Client: The target is an ImmA/IrrE family metallo-endopeptidase from Galactobacter valiniphilus.

Target sequence: MRWLSGVDHIVMPLTPGLHGLTDGRTFIATRIGLTKTEEGCAVMHEIVHVLLGHDGHQPQAIEREVREIAAQMLIPIGELEKELCWASSEGELADSLGVTVAVLRDRLNLPDARALMERAHFQEWT

Starting binder: NEEKKEIIDELEEELKEVIKSDDEDVVDEFLEIVLKEYGKFSKEAAEEIIEVIKKAKTIRQKKRYAIITIKNMKALYNDQELQENFPNLDVYEQ

Predicted starting complex, target first:
Amino acid sequence: MRWLSGVDHIVMPLTPGLHGLTDGRTFIATRIGLTKTEEGCAVMHEIVHVLLGHDGHQPQAIEREVREIAAQMLIPIGELEKELCWASSEGELADSLGVTVAVLRDRLNLPDARALMERAHFQEWT
Amino acid sequence: NEEKKEIIDELEEELKEVIKSDDEDVVDEFLEIVLKEYGKFSKEAAEEIIEVIKKAKTIRQKKRYAIITIKNMKALYNDQELQENFPNLDVYEQ
Repeated sequence: MRWLSGVDHIVMPLTPGLHGLTDGRTFIATRIGLTKTEEGCAVMHEIVHVLLGHDGHQPQAIEREVREIAAQMLIPIGELEKELCWASSEGELADSLGVTVAVLRDRLNLPDARALMERAHFQEWT
Repeated sequence: NEEKKEIIDELEEELKEVIKSDDEDVVDEFLEIVLKEYGKFSKEAAEEIIEVIKKAKTIRQKKRYAIITIKNMKALYNDQELQENFPNLDVYEQ
């Protein structure tokens, strides 16, 4: 099943530190052996590159923007609010939202999530 | 390692022209070169990806595998670069 019309998803043996890649237009490759959650996060990250038309290496600031967009797409603010009140750890929250801890951290650093946490008097895990 | 970086840079530059080619022999030759160079970075990784790539049947697939392999090679190089090129140098060098 394709995420976008004309964009293929290929599962490939990639180096452990590389979960996904794309040519920015025709295909996304993800690493064989990822968990279902890891693969979903990797696909979204590469989908954002395709949506933005990136076809090569991107500067750090652009990669950060991609992570932020992907995190918002994976964790809408309403879903975050719904799950935030009962989670007892960062890992538990990430599990309940169906994302990796890395994606959750990207989401929680955004202004809307920070405002939500302040309004709820949320105490961050330690 | 300067030699590995030069190889990657050369492959990326040549890739730009290979992607435009409709000549399957040009693409086949390039893919062979890419796989040989990848093997120098990691023999184990190259053997694994070759099993997938040898099933390629179209020029489109071969081009994609070349792209994937080069990007994977670059990721492997960058990981090695971080381990080797962040010595305990004083941050006050200016």

Consultant: All structures and binding effects here come from computation, not experiment.

Client: What does I49T/Q94N do to the binder?

Consultant: It is predicted to be neutral, so the starting design remains the reference. In binder helix 3, I49 rests against target M12 and P13, which the smaller threonine only grazes. Binder R64 and I68 pick up target I10, perhaps compensating. Position 94, at the binder's tip, makes no lasting contact either way.

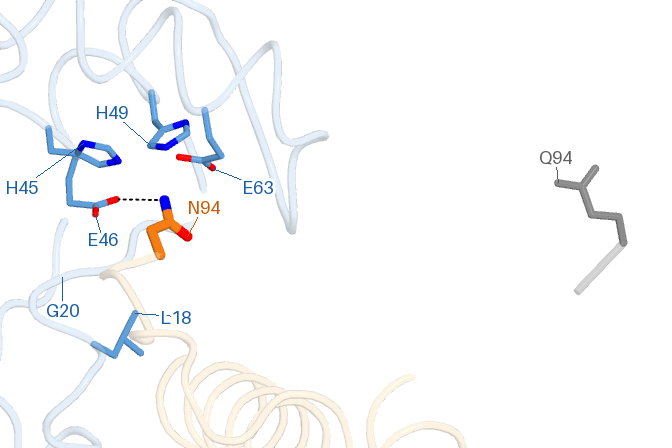
Q94N near target H45, E46 and H49, with the old binder laid onto the new pose; the old side chain is gray, the new one orange and target residues blue. Each close-up shows one of several predicted models, with close polar atoms joined by dashes; the text counts only contacts that most of the models share.

Client: And V52K/R64K?

Consultant: Predicted binding is far weaker, with no reliable pose. Binder V52 had covered target M12 and P13, while R64, in helix 4, lay against F27, formed a salt bridge with D8 and hydrogen-bonded to T26. Lysine may suit the greasy patch poorly or fail to reproduce arginine's hydrogen bonds.

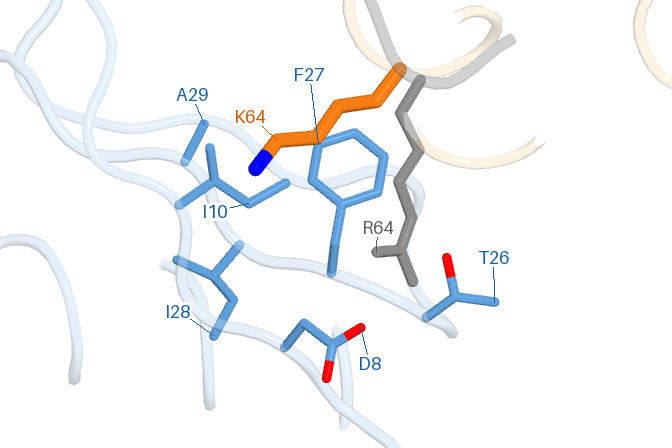
R64K, laid onto the earlier design's pose, with target D8, T26 and F27.

Client: How about I49R/R60P?

Consultant: Computed binding goes down sharply, and the model cannot place the binder with confidence. Arginine brings charge to where I49 met target M12 and P13. Proline removes binder R60's salt bridge to target D8 and could distort helix 4. Either might be responsible.

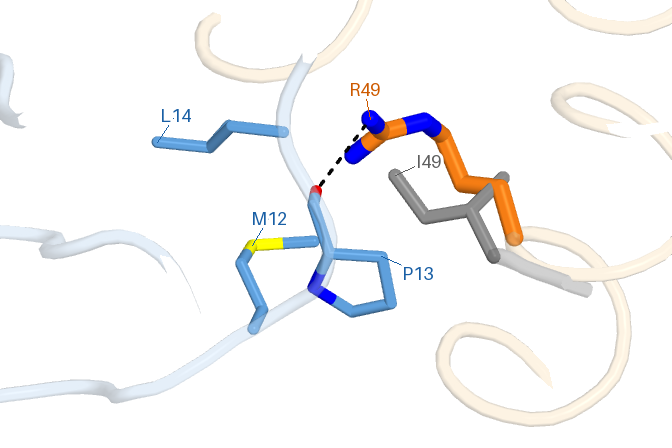
I49R with target M12, P13 and L14.

Client: What happens with Y65F/A75M?

Consultant: That variant is much less likely to bind, by the model, and has no dependable pose. In the reference, Y65 leans on target M12 and A75 on target L18. Losing the hydroxyl may matter, or methionine may be too large for alanine's spot.

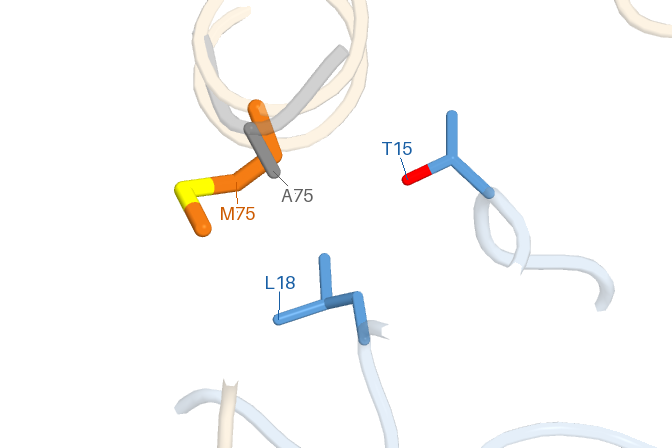
A75M with target T15 and L18.

Client: What about A45M/Y65I?

Consultant: It is predicted to impair binding. Methionine reaches from helix 3 to target P13 and L14, where alanine had no stable contact. But the pose moves, and both binder I65 and I49 are now out of touch with target M12. The new packing apparently does not repay that loss.

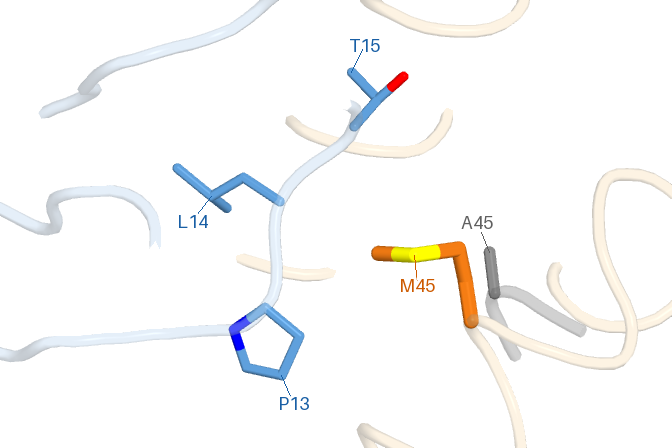
A45M with target P13, L14 and T15.

Client: How does I50A/R64Q fare?

Consultant: Predicted binding is stronger, and this becomes the reference. Binder Q64 trades arginine's salt bridge with target D8 for a hydrogen bond, keeps F27 and adds I10. Binder I68 also gains I10, and R60 bonds to the backbone of target G6. The shorter, neutral side chain may fit better where polar and greasy groups meet. Position 50 makes no regular target contact, though its contribution cannot be separated out.

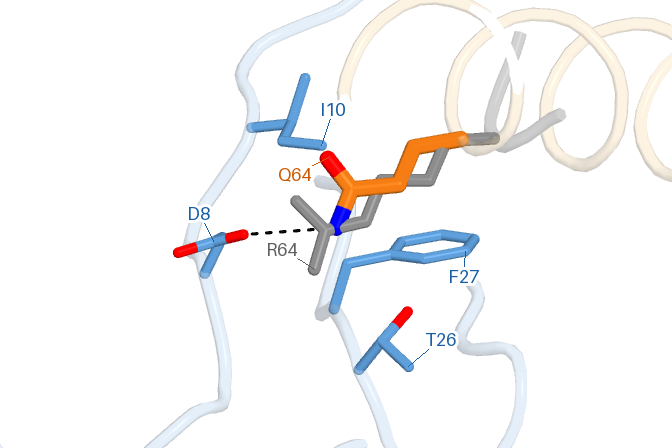
R64Q with target D8, I10, T26 and F27.

Client: And E48L/Y65D on that background?

Consultant: Computed binding goes down. Leucine sits against target P13 just as E48 did. Binder Y65 now covers target I10 and M12, and aspartate hardly reaches them. A short, charged side chain is probably a poor substitute for a ring there, even though binder N72 gains a hydrogen bond to the P13 backbone.

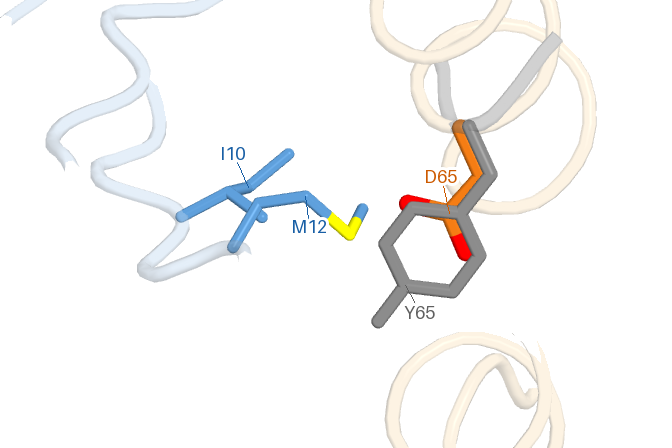
Y65D with target I10 and M12.

Client: What if the pair is I49A/Y65D?

Consultant: It is predicted to be strongly deleterious, leaving no trustworthy pose. Both original side chains lie on target M12, with I49 also on P13 and Y65 on I10. Shrinking them together plausibly strips too much cover from this hydrophobic patch.

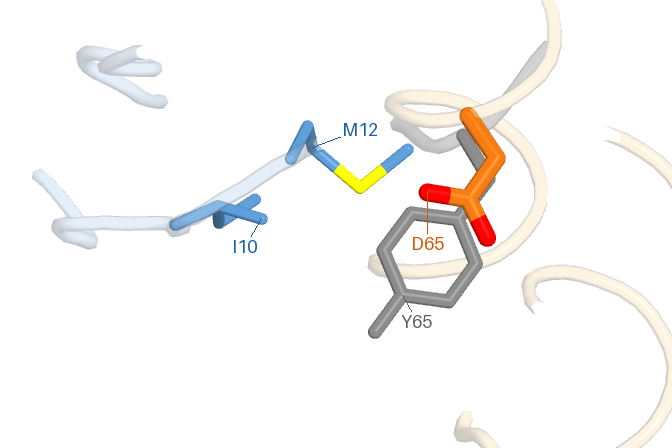
Y65D, laid onto the earlier design's pose, with target I10 and M12.

Client: What does I67T/Q94S give?

Consultant: It is predicted to improve binding, and both mutations enter the reference. In helix 4, threonine keeps isoleucine's contact with target F27. At the tip, Q94 only brushed target H19, G20, H45 and E46, whereas serine settles against H49 and hydrogen-bonds to the G56 backbone. That foothold may help, but neither mutation appears alone.

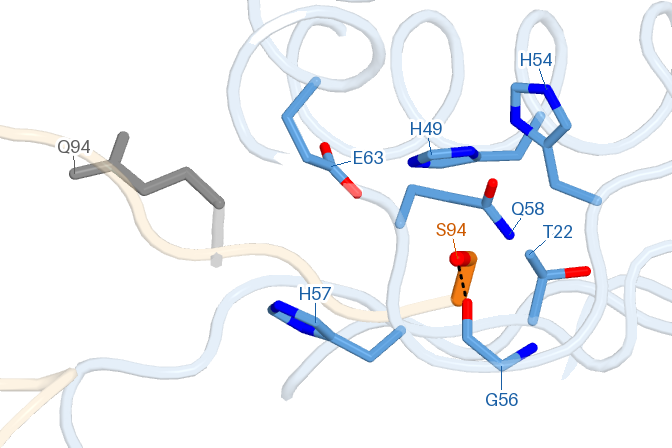
Q94S with target H49 and G56, the old binder laid onto the new pose.

Client: How about E48L/I68V?

Consultant: Predicted binding is much weaker. Binder I68 sits at the heart of the interface, against target I10, M12, L21, F27 and A29. Valine, one carbon smaller, loses I10. Binder V52 also leaves target M12, and S94 leaves H49. L48 still meets target P13, so looser central packing is a plausible cause, though the leucine may contribute.

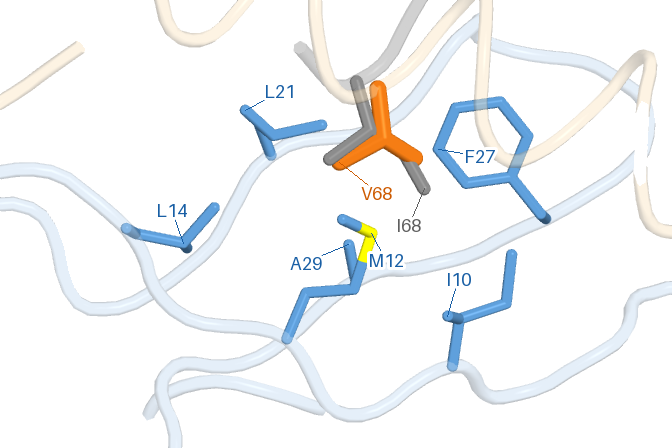
I68V with target I10, M12, L21, F27 and A29.

Client: And N72V/E93F?

Consultant: The binder is far less likely to bind, by the model, which finds no convincing pose. Binder N72 had touched target L14 and hydrogen-bonded to the T15 backbone, a bond valine's side chain cannot make. E93, in the tail, had met target L18 and made backbone hydrogen bonds with G20 and T22. Either site could be involved.

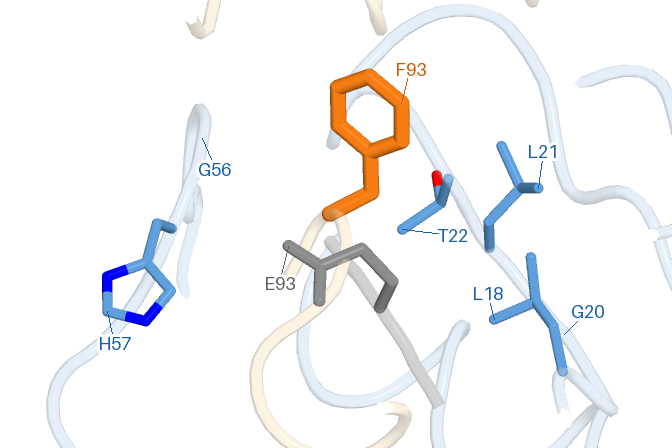
E93F with target L18, G20 and T22.

Client: What comes of R60H/L76Y?

Consultant: Computed binding drops steeply. Binder R60 forms a salt bridge with target D8 and bonds to the backbones of G6 and T26. Histidine, shorter and mostly uncharged, merely skims D8. Position 76 only grazes target T15 before and after, and binder S94 loses target H49. I suspect the lost arginine network matters most.

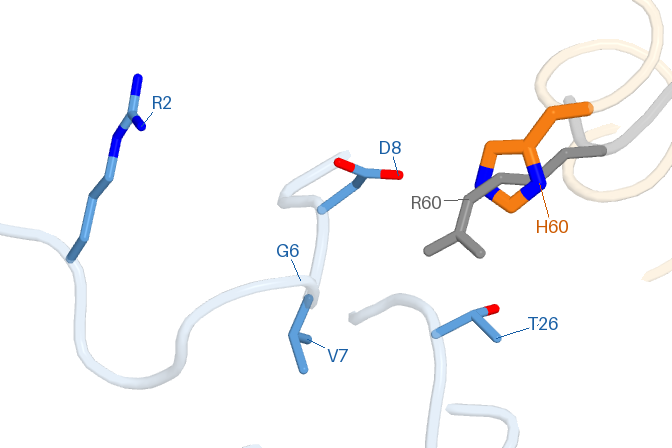
R60H with target G6, D8 and T26.

Client: What about V52D/L82I?

Consultant: This pair is predicted to be deleterious. Aspartate still touches target M12 and P13, but places a charge against nonpolar groups, which is probably costly. Binder Y65 and I68 lose target I10, and I49 loses P13, despite new contacts from N72 and L76 to target T15. Position 82 has no consistent contact in either form.

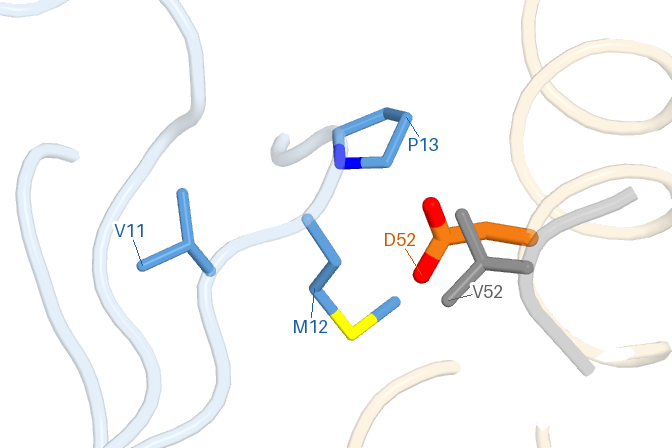
V52D with target V11, M12 and P13.

Client: And I68V/D90N?

Consultant: Predicted binding is weaker. This time valine loses target I10 and A29, the pose changes, and binder S94 slips off target H49. Binder D90 had only fleeting contact with target H19 and A102, and asparagine keeps none steadily. Both rounds with V68 suggest the center needs isoleucine's full bulk.

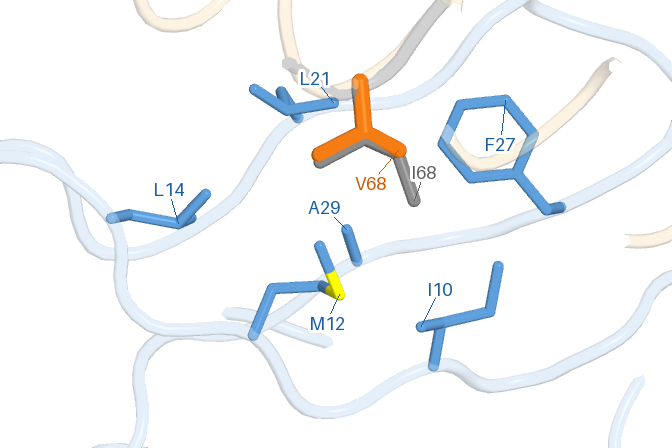
I68V with target I10, M12, L21, F27 and A29.

Client: How does T67M/E93F do?

Consultant: It is predicted to impair binding. Methionine meets target F27 as threonine did, and binder K71 joins it there. F93 keeps target L18 and the backbone bond to G20, while its other backbone partner switches from T22 to L21. These contacts do not clearly explain the decline.

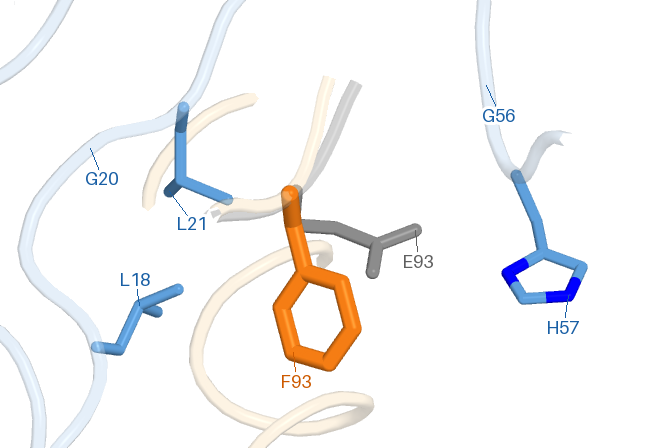
E93F with target L18, G20 and L21.

Client: What happens with I49T/N78R?

Consultant: Computed binding goes up, making this the new reference. Threonine again only grazes target M12 and P13, where isoleucine sat firmly, and position 78 in helix 4 has no persistent contact before or after. The gain is not evident from the contacts. I49T was part of a neutral pair earlier, but on another background, so N78R cannot simply take the credit.

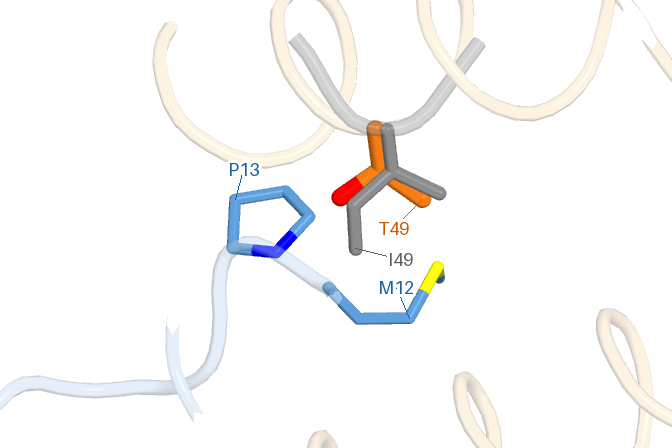
I49T with target M12 and P13.

Client: And E48V/K71M?

Consultant: That is predicted to be highly deleterious. Binder K71 lies along target L21 and D23 and forms a salt bridge with D55. Methionine keeps only L21, so it probably leaves those acids without a partner. Valine retains target P13, though removing binder E48 may also cost something.

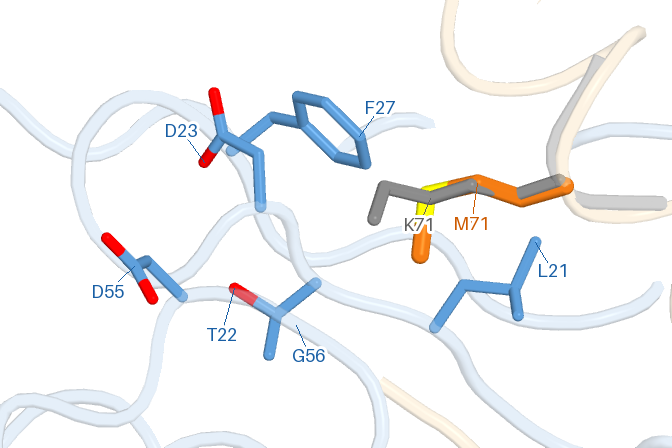
K71M with target L21, D23 and D55.

Client: What about A45M/K71Y?

Consultant: Predicted binding is about the same, so the reference stands. In a shifted pose, tyrosine touches target L21 and G56 and hydrogen-bonds to D55, perhaps standing in for lysine's salt bridge. Binder M45 adds contact with target P13, L14 and T15, without a net gain for the pair.

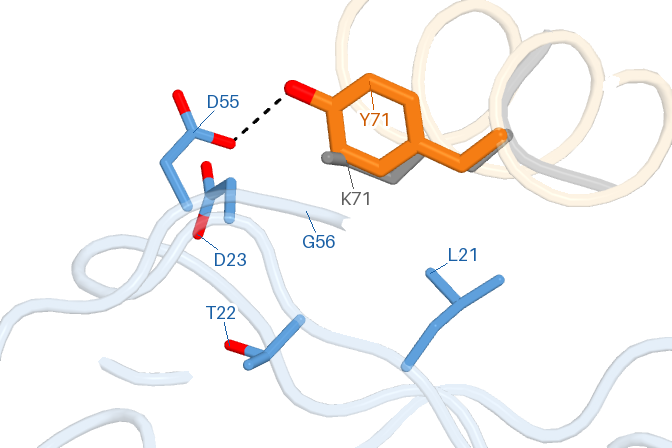
K71Y with target L21, D55 and G56.

Client: And K71Y/E93L?

Consultant: It is predicted to be neutral, and is not kept. Tyrosine again replaces the salt bridge to target D55 with a hydrogen bond, and meets L21 and G56. The pose moves, bringing binder A75 onto target L18 and letting R78 bond to H57. Position 93 holds no steady contact in this reference or the variant. Position 71 seems to need a polar partner for D55 more than a positive charge.

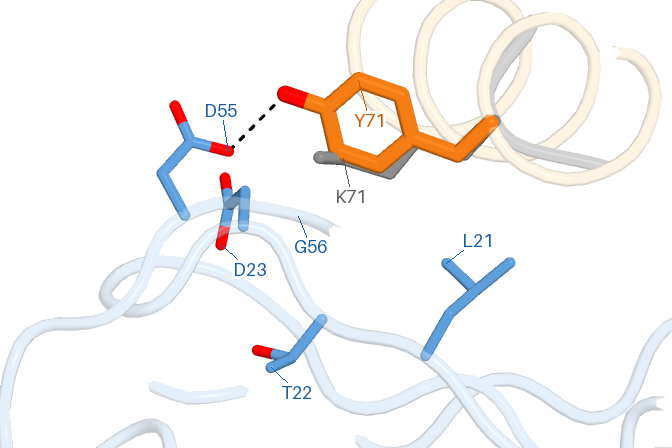
K71Y with target L21, D23, D55 and G56.

Client: Which design comes out best overall?

Consultant: The one carrying I49T/I50A/R64Q/I67T/N78R/Q94S. Its predicted binding is far stronger than the starting design's, and its interface is modelled with confidence.

Final binder: NEEKKEIIDELEEELKEVIKSDDEDVVDEFLEIVLKEYGKFSKEAAEETAEVIKKAKTIRQKKQYATITIKNMKALYRDQELQENFPNLDVYES

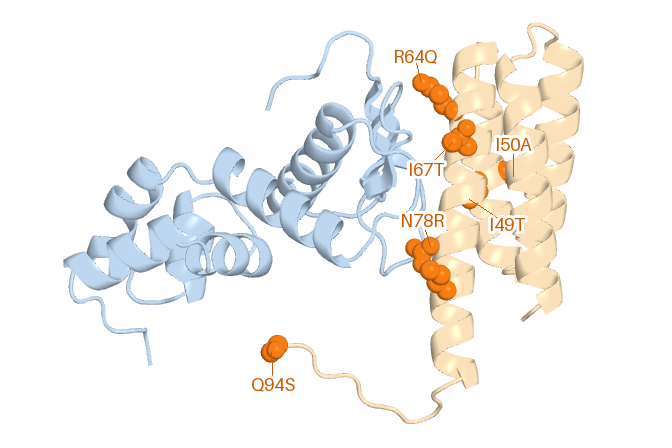
The whole final complex, with the target pale blue, the binder pale orange and side chains that differ from the start as orange spheres.

Client: So what does this target want from a binder?

Consultant: The predictions favor a hydrophobic center with polar anchors around it, though paired mutations make each assignment an inference. Helix 4 carries most of the interface. Binder I68 fills the patch formed by target I10, M12, L21, F27 and A29, and Y65 adds a ring over I10 and M12. Threonine suffices at 67, against target F27. From helix 3, nonpolar V52 covers target M12 and P13, with E48 alongside P13.

Around the edge, the predictions favor arginine at 60 for target D8 and G6, and glutamine at 64 for D8, I10, T26 and F27. Position 71 suits lysine or tyrosine, which touch target L21 while bonding to D55, and 72 suits asparagine, for the T15 backbone. The tail's contacts come and go, so I would rely on them less.

The predictions argue against shrinking binder I68, replacing Y65, putting charge at 52, or removing the polar anchors at 60, 71 and 72. Position 49 accepts threonine, but variants with arginine or alanine there fare badly in the model. Extra grease at the rim, as at 45, 48 or 93, brings no computed gain in any pair tried.